# Fitting a nanobody to an acyl carrier protein

The site on the acyl carrier protein of *Nitrosomonas marina* posed a mixed chemical problem. Exposed leucine, isoleucine and tyrosine side chains lay among acidic residues, so a binder had to cover a greasy helical surface without stranding nearby charges away from water.

Target sequence: MSANKVVKGILSEKLGVDRRSIRMESRIGDDLGADSLKYLEIIIALESGLDIRIEDADAEKVVTVRDLLDVVRNEVDLKRQAKAA

Starting nanobody: QVQLVESGGGLVQPGGSLRLSCAASGSISSDADRGWYRQAPGKQRELVAHIDSSGDTKYADSVKGRFTISRDNAKNTVYLQMNSLKPEDTAVYYCNEIQKIRASPTGSGYGYRISWGQGTQVTVSS

Backbone model:
Amino acid sequence: MSANKVVKGILSEKLGVDRRSIRMESRIGDDLGADSLKYLEIIIALESGLDIRIEDADAEKVVTVRDLLDVVRNEVDLKRQAKAA
Amino acid sequence: QVQLVESGGGLVQPGGSLRLSCAASGSISSDADRGWYRQAPGKQRELVAHIDSSGDTKYADSVKGRFTISRDNAKNTVYLQMNSLKPEDTAVYYCNEIQKIRASPTGSGYGYRISWGQGTQVTVSS
Repeated sequence: MSANKVVKGILSEKLGVDRRSIRMESRIGDDLGADSLKYLEIIIALESGLDIRIEDADAEKVVTVRDLLDVVRNEVDLKRQAKAA
Repeated sequence: QVQLVESGGGLVQPGGSLRLSCAASGSISSDADRGWYRQAPGKQRELVAHIDSSGDTKYADSVKGRFTISRDNAKNTVYLQMNSLKPEDTAVYYCNEIQKIRASPTGSGYGYRISWGQGTQVTVSS
């Protein structure tokens, strides 16, 4: 399952929004309605679902779905690189 | 930047009680949310209790009625009163602070800054 599908699935599940309404430019707080608890819940679910670690400093920079997807993809790539070394 | 220090953990028998404390220092925000999470070996972090800046609380279903979160803004400290402890409550307990922050100087969007303490071990075993 692609990172895009996993990210949108978790956003839809945790925030109760239709997956088809989620755009890359959607703001996770302003547009999709995540509060502080939901935001952290999403991060934890992504870490568990993809077996990755999202550093707090990287999470802090996330505003849009695109931002979140970029962070997730980078961590998946780093995990793949570490495994291949 | 805020620094969070947990205390009050330890070894306790099933049915016992513990009170955890989380003192904040440094760049403290009065409008930040505070919470307790826990992580047992081989498991992901999970919410235990949360208190927002208005004093509204939320608990994980597994601890409702047994645990109580509270805060003392004058001391910049949050507490977790844990009663009727069970072996499945065994974990490292972390406090956190979540602060809403603007993502850029132009005011477009916002993110969340998450700060964690170092953790305190709670072990419930006979």

All structures and effects on binding were computed from a model's assessment of the interface, and none was measured. Numbering runs sequentially along each chain, not by an antibody scheme, and residues belong to the binder unless marked as the target's.

In the starting model, the nanobody framework covered target Leu37, Leu40 and Ile44, while the CDR3 loop reached target Ser36, Tyr39 and Glu60. Each design was built on, and compared with, the best one so far, called the working design.

## 1. Tyr112→Arg

Tyr112→Arg in CDR3 left predicted affinity about the same. Tyrosine had hydrogen-bonded to the backbone of target Ala34 and rested against target Asp35, Ser36 and Tyr39. Arginine kept the latter two contacts and hydrogen-bonded to that serine, although Asp33 lost its own bond there and Tyr110 left target Gly29 and Asp30. Its flat guanidinium group may have stood in for the ring. The change was not kept.

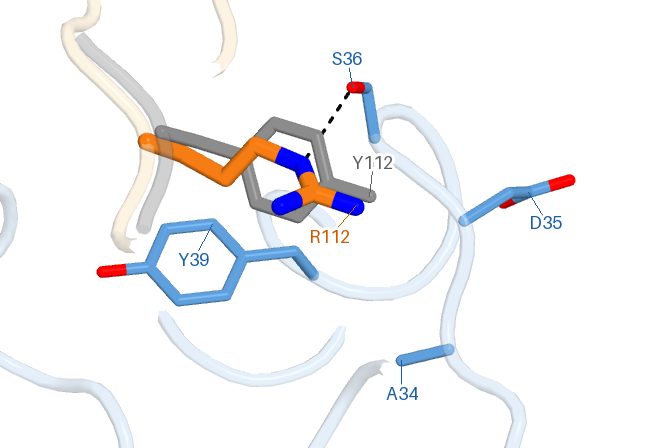
Tyr112→Arg beside target Ala34, Asp35, Ser36 and Tyr39, with the old side chain gray, the new one orange and target residues blue. These views use one predicted model apiece and draw its polar contacts as dashes; the text goes by what most predictions agree on, which may be fewer bonds.

## 2. Tyr112→Asp/Ile114→Leu

With Tyr112→Asp/Ile114→Leu, predicted affinity decreased sharply. Both original CDR3 residues had touched target Tyr39, but the new complex could not be placed reliably. A short carboxylate near target Asp35 was a plausible liability, though the two effects could not be separated. The pair was dropped.

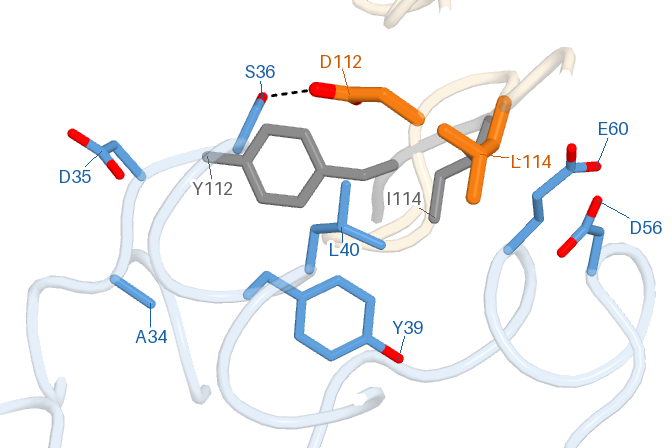
Tyr112→Asp/Ile114→Leu with target residues including Asp35, Tyr39, Leu40 and Glu60.

## 3. Ala103→Gln/Tyr112→Asp

Ala103→Gln/Tyr112→Asp caused a large decrease in predicted affinity and was discarded. Ala103 in CDR3 had only grazed target Val63, and glutamine found no lasting partner. Asp112 traded the tyrosine's contacts for a hydrogen bond to target Ser36, Asp33 lost its bond to that serine, and the binder shifted. The new polar contact apparently could not replace broad packing.

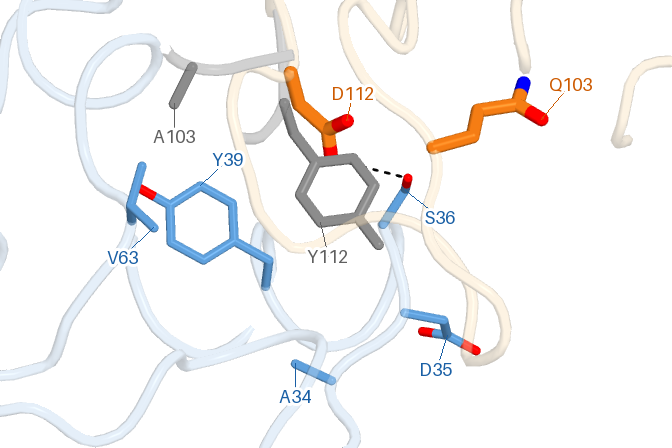
Ala103→Gln/Tyr112→Asp near target Asp35, Ser36, Tyr39 and Val63.

## 4. Tyr112→Gly

Tyr112→Gly alone decreased predicted affinity greatly, so tyrosine stayed. No dependable binding arrangement emerged. Glycine removed the side chain that had covered target Asp35, Ser36 and Tyr39, and it may also have loosened the loop.

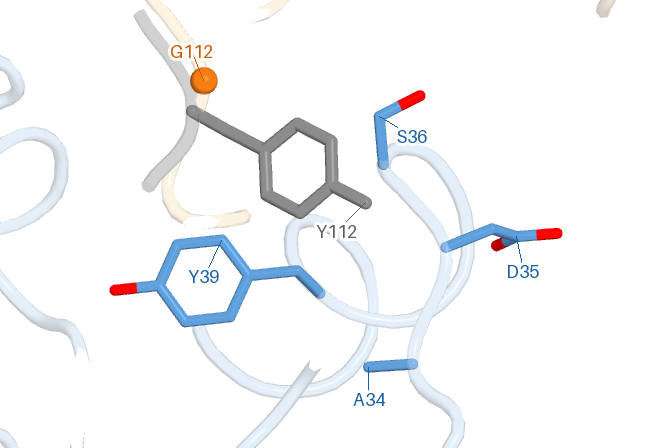
Tyr112→Gly beside target Ala34, Asp35, Ser36 and Tyr39.

## 5. Tyr110→Arg/Tyr112→Leu

After Tyr110→Arg/Tyr112→Leu, predicted affinity fell steeply. Tyr110 in CDR3 had lain against target Gly29 and Asp30, whereas arginine made no consistent contact. Leu112 reached only target Tyr39. Nearby, Arg113 lost its salt bridge to target Glu60, and Ile114 exchanged packing on target Tyr39 for a backbone hydrogen bond to that glutamate. The loop seemed to settle differently without its rings, and neither change was retained.

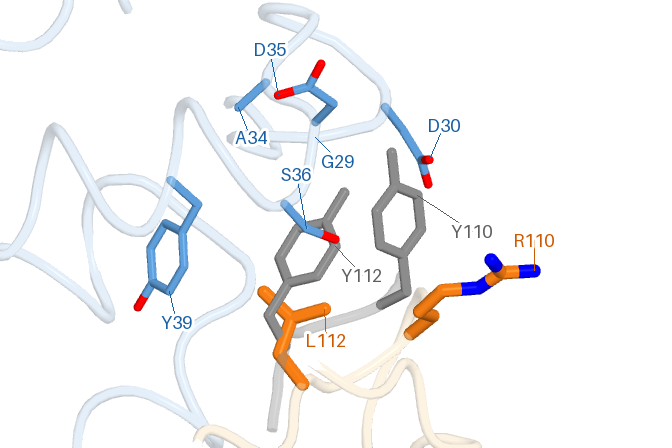
Tyr110→Arg/Tyr112→Leu with target Gly29, Asp30, Asp35, Ser36 and Tyr39.

## 6. Ser108→Asp/Tyr112→Phe

Ser108→Asp/Tyr112→Phe increased predicted affinity and became the working design. Ser108 in CDR3 had lacked a stable partner, while aspartate formed a salt bridge with target Arg27. Phenylalanine preserved the packing on target Asp35, Ser36 and Tyr39 without the bond to target Ala34, suggesting that the hydroxyl was dispensable. Tyr110 gained a hydrogen bond to the backbone of target Gly29, and Asp33 lost its bond to target Ser36. Neither change could be credited alone.

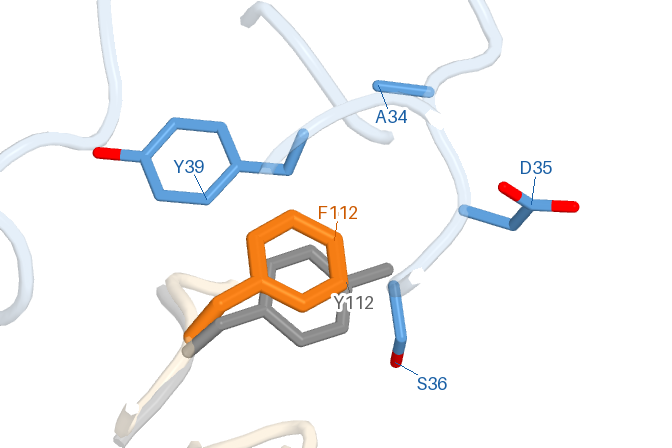
Tyr112→Phe beside target Ala34, Asp35, Ser36 and Tyr39.

## 7. Ile98→Val/Gly109→Thr

The CDR3 pair Ile98→Val/Gly109→Thr made no appreciable difference to predicted affinity and was not adopted. Isoleucine had touched target Ser36 in this comparison, and valine touched target Leu40 as well. Threonine leaned on target Arg27, which glycine had only brushed, but Ala103 lost contact with target Val63. These small exchanges may have cancelled out.

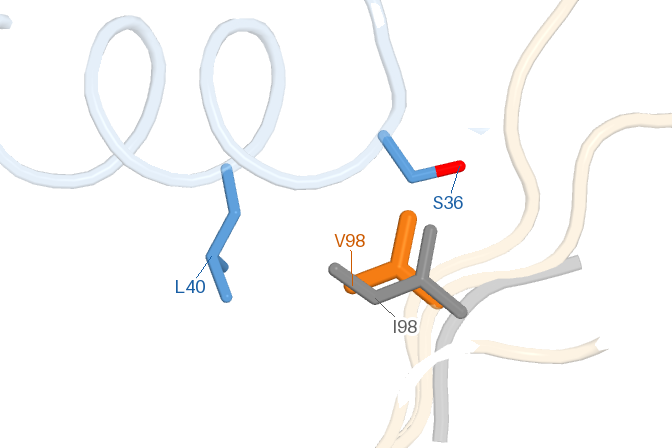
Ile98→Val near target Ser36 and Leu40.

## 8. Gly111→Lys

With Gly111→Lys in CDR3, predicted affinity increased, and the change was carried forward. Glycine had scarcely reached target Val62 and Val63, while lysine lay against target Glu60. A long, positive side chain probably suited this acidic edge, although no salt bridge appeared. The gain came despite lost contacts from Ile101 to target Glu60 and Ala103 to target Val63, and the loss of Tyr110's bond to target Gly29.

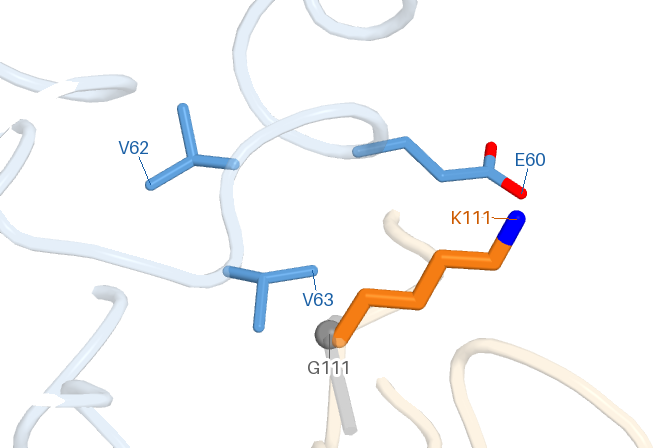
Gly111→Lys with target Glu60, Val62 and Val63.

## 9. Ile98→Trp

Ile98→Trp lowered predicted affinity substantially. Tryptophan kept isoleucine's contacts with target Ser36 and Leu40 and added target Tyr39. However, Ile114 moved from that tyrosine to target Asp56, and framework Gln44 left target Ser48. The bulky indole probably crowded its neighbours, and isoleucine remained.

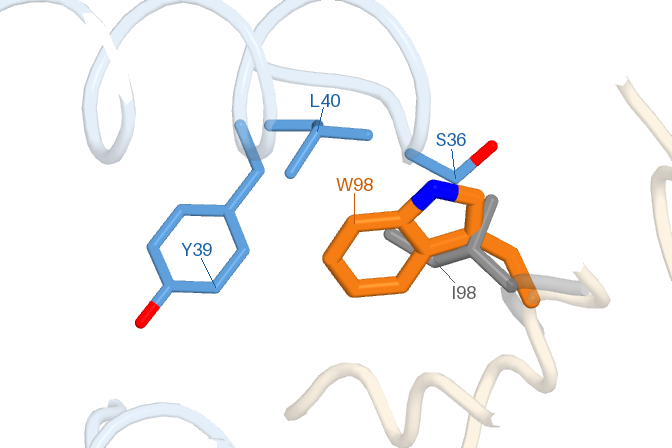
Ile98→Trp beside target Ser36, Tyr39 and Leu40.

## 10. Gly109→Thr/Ile114→Met

Gly109→Thr/Ile114→Met raised predicted affinity, and both changes entered the working design. Threonine again met target Arg27. Methionine retained isoleucine's contacts with target Tyr39 and Leu40 and extended to target Asp56 and Ala59, while Arg113 lost its salt bridge to target Glu60. A flexible, unbranched chain may have fitted well between these helical segments, but its contribution was not isolated.

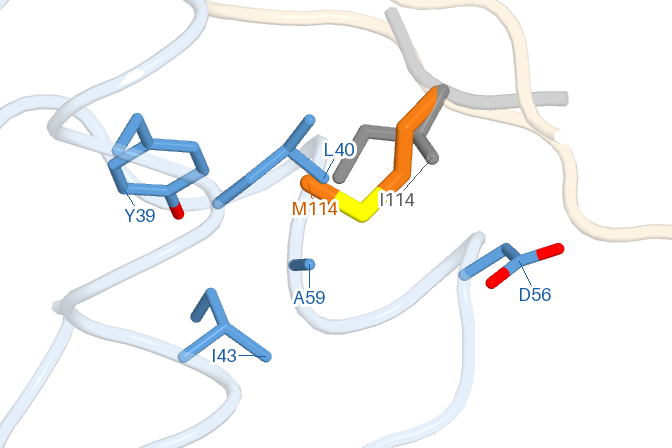
Ile114→Met among target Tyr39, Leu40, Ile43, Asp56 and Ala59.

## 11. Ile98→Val/Arg102→Pro

With Ile98→Val/Arg102→Pro, predicted affinity held roughly level. Valine kept target Ser36 and Leu40 but fell short of target Tyr39, and neither residue at CDR3 position 102 engaged the target steadily. Among other small shifts, Lys58 in CDR2 swapped packing on target Leu37 for a salt bridge to target Glu41. Position 98 seemed to tolerate a little trimming, but the working design stood.

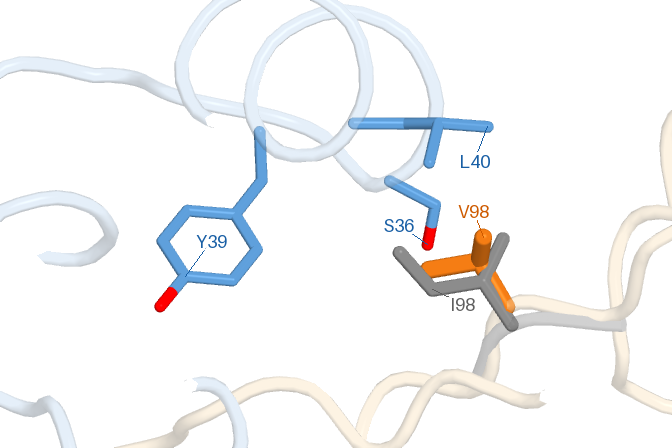
Ile98→Val with target Ser36, Tyr39 and Leu40.

## 12. Thr109→Ala/Met114→Ile

Thr109→Ala/Met114→Ile left predicted affinity essentially unchanged and was not kept. Alanine still touched target Arg27, while isoleucine gave up target Asp56 and Ala59. New contacts may have compensated, including Lys58 with target Glu41 and Ala103 with target Val63. Methionine's extra reach therefore did not appear essential.

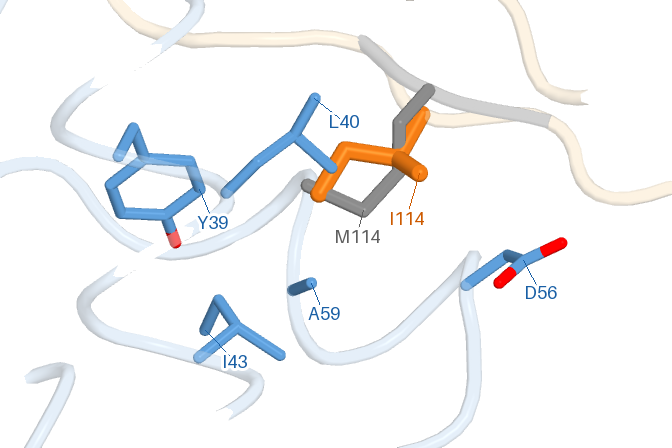
Met114→Ile among target Tyr39, Leu40, Ile43, Asp56 and Ala59.

## 13. Ser115→Thr

Ser115→Thr, at the end of CDR3, had little effect on predicted affinity. Both residues merely skimmed target Asp56, so the added methyl group probably had little to cover. Arg113 regained its salt bridge to target Glu60 without evident benefit. Serine was retained.

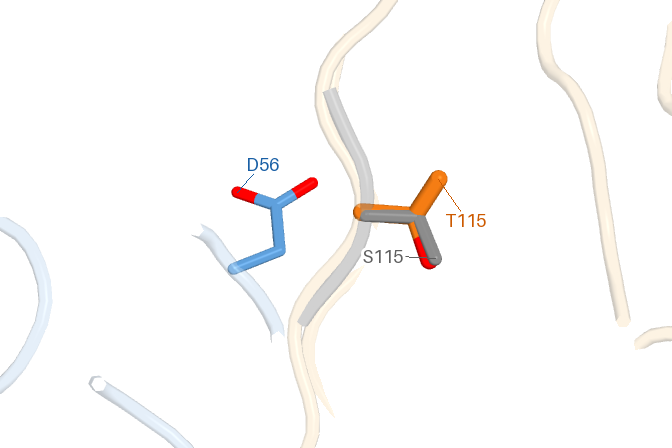
Ser115→Thr next to target Asp56.

## 14. Ile98→Tyr/Phe112→Val

Ile98→Tyr/Phe112→Val brought a steep decrease in predicted affinity and was set aside. Both original residues had pressed against target Ser36 and Tyr39, and the new model was too uncertain to assign contacts. Crowding at 98, loss of the ring at 112, or both could have been responsible.

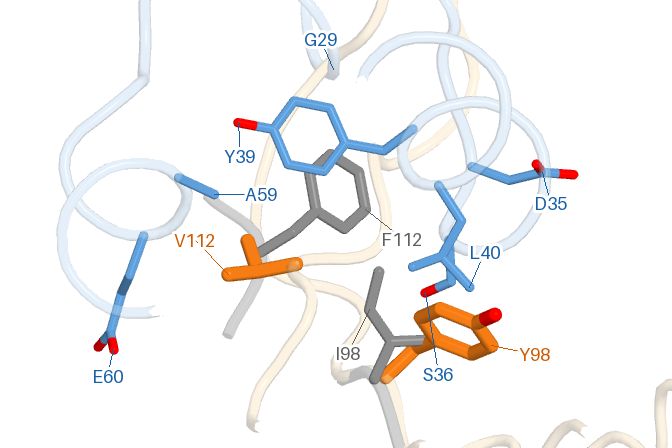
Ile98→Tyr/Phe112→Val laid onto the earlier design's pose, with target residues including Asp35, Ser36, Tyr39 and Leu40.

## 15. Tyr110→Val/Phe112→Ile

Following Tyr110→Val/Phe112→Ile, predicted affinity decreased greatly. Position 110 exchanged its backbone hydrogen bond to target Asp30 for packing against target Ile28 and Val63. Ile112 held target Ser36 and Tyr39 but lost target Gly29, Ala34 and Asp35, and Met114 left target Tyr39 and Ala59. The branched replacements seemed unable to seat the loop as before, and both were rejected.

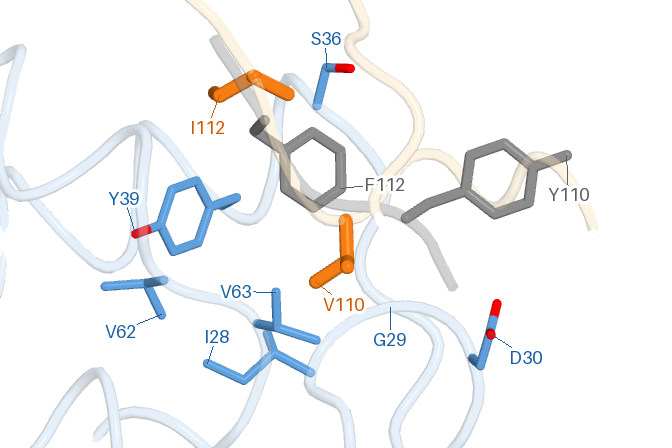
Tyr110→Val/Phe112→Ile with target residues including Ile28, Asp30, Ser36, Tyr39 and Val63.

## 16. Phe112→Leu

Phe112→Leu by itself produced a large decrease in predicted affinity. Like isoleucine, leucine reached only target Ser36 and Tyr39. Tyr110 also lost its bond to target Asp30, Lys111 left target Glu60, and Met114 left target Tyr39. Hydrophobicity alone thus seemed insufficient, and a longer, flatter side chain probably braced the surrounding loop. Phenylalanine stayed.

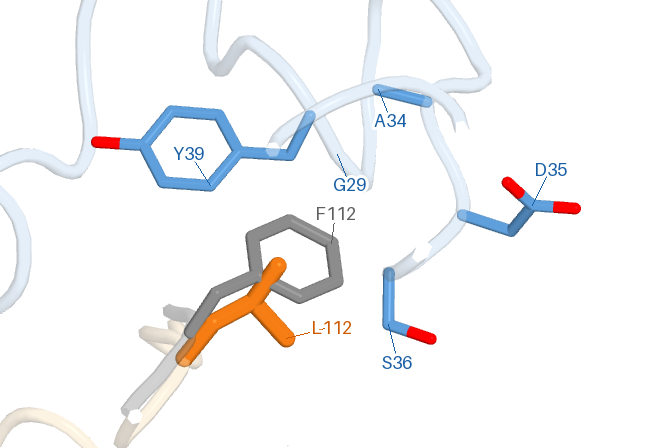
Phe112→Leu beside target Gly29, Ala34, Asp35, Ser36 and Tyr39.

## 17. Asn96→Trp

Asn96→Trp, at the base of CDR3, decreased predicted affinity sharply and was discarded. Tryptophan packed against target Leu40, which asparagine had hardly reached, and Arg45 gained a salt bridge to target Glu47. Yet Gln44 lost target Ile44, Lys58 lost target Leu37, and Met114 lost target Asp56. The large ring may have acted as a wedge.

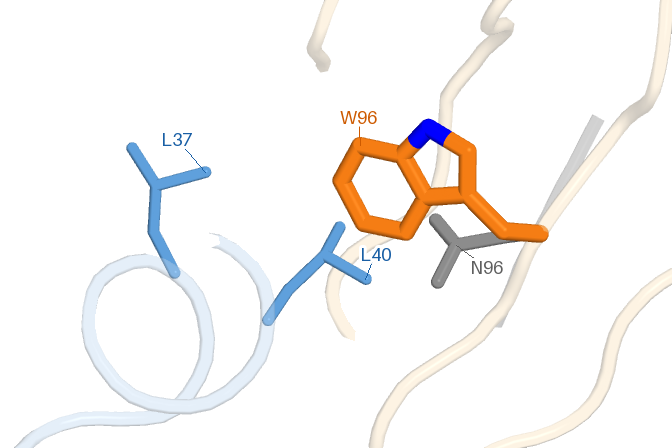
Asn96→Trp near target Leu37 and Leu40.

## The best design

Design 10 was the best overall, with predicted affinity far above that of the starting nanobody. It carried Ser108→Asp/Gly109→Thr/Gly111→Lys/Tyr112→Phe/Ile114→Met, all in CDR3.

Final sequence: QVQLVESGGGLVQPGGSLRLSCAASGSISSDADRGWYRQAPGKQRELVAHIDSSGDTKYADSVKGRFTISRDNAKNTVYLQMNSLKPEDTAVYYCNEIQKIRASPTGDTYKFRMSWGQGTQVTVSS

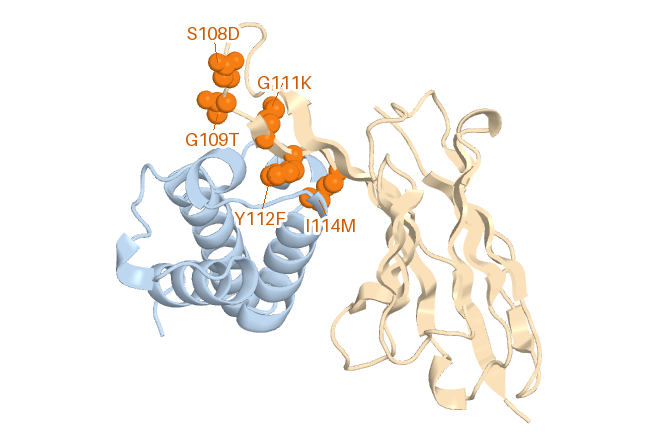
The final complex, with the target pale blue, the binder pale orange and side chains that differ from the start as orange spheres.

## What this target wants from a binder

The predictions favored an extended side chain with a flat end at position 112, where phenylalanine covered target Gly29, Ala34, Asp35, Ser36 and Tyr39. Tyrosine also served, and arginine roughly matched tyrosine. Around target Tyr39 and Leu40, they favored moderate aliphatic residues: isoleucine or valine at 98, and methionine or isoleucine at 114. Tyr37 and Trp116 covered target Leu40 and Ile44, and His50 and Lys58 met target Leu37, though these positions were never varied.

At the rim, the predictions favored lysine at 111 beside target Glu60. Asp108 and Thr109, near target Arg27, had weaker support, since each entered with another change and the Asp108 salt bridge was not among the final contacts.

The predictions argued against tryptophan at 96 or 98, even where it added local packing. They also argued against short or branched aliphatic side chains at 112: glycine and leucine each sharply decreased predicted affinity alone, as did every paired change that placed valine, isoleucine or aspartate there.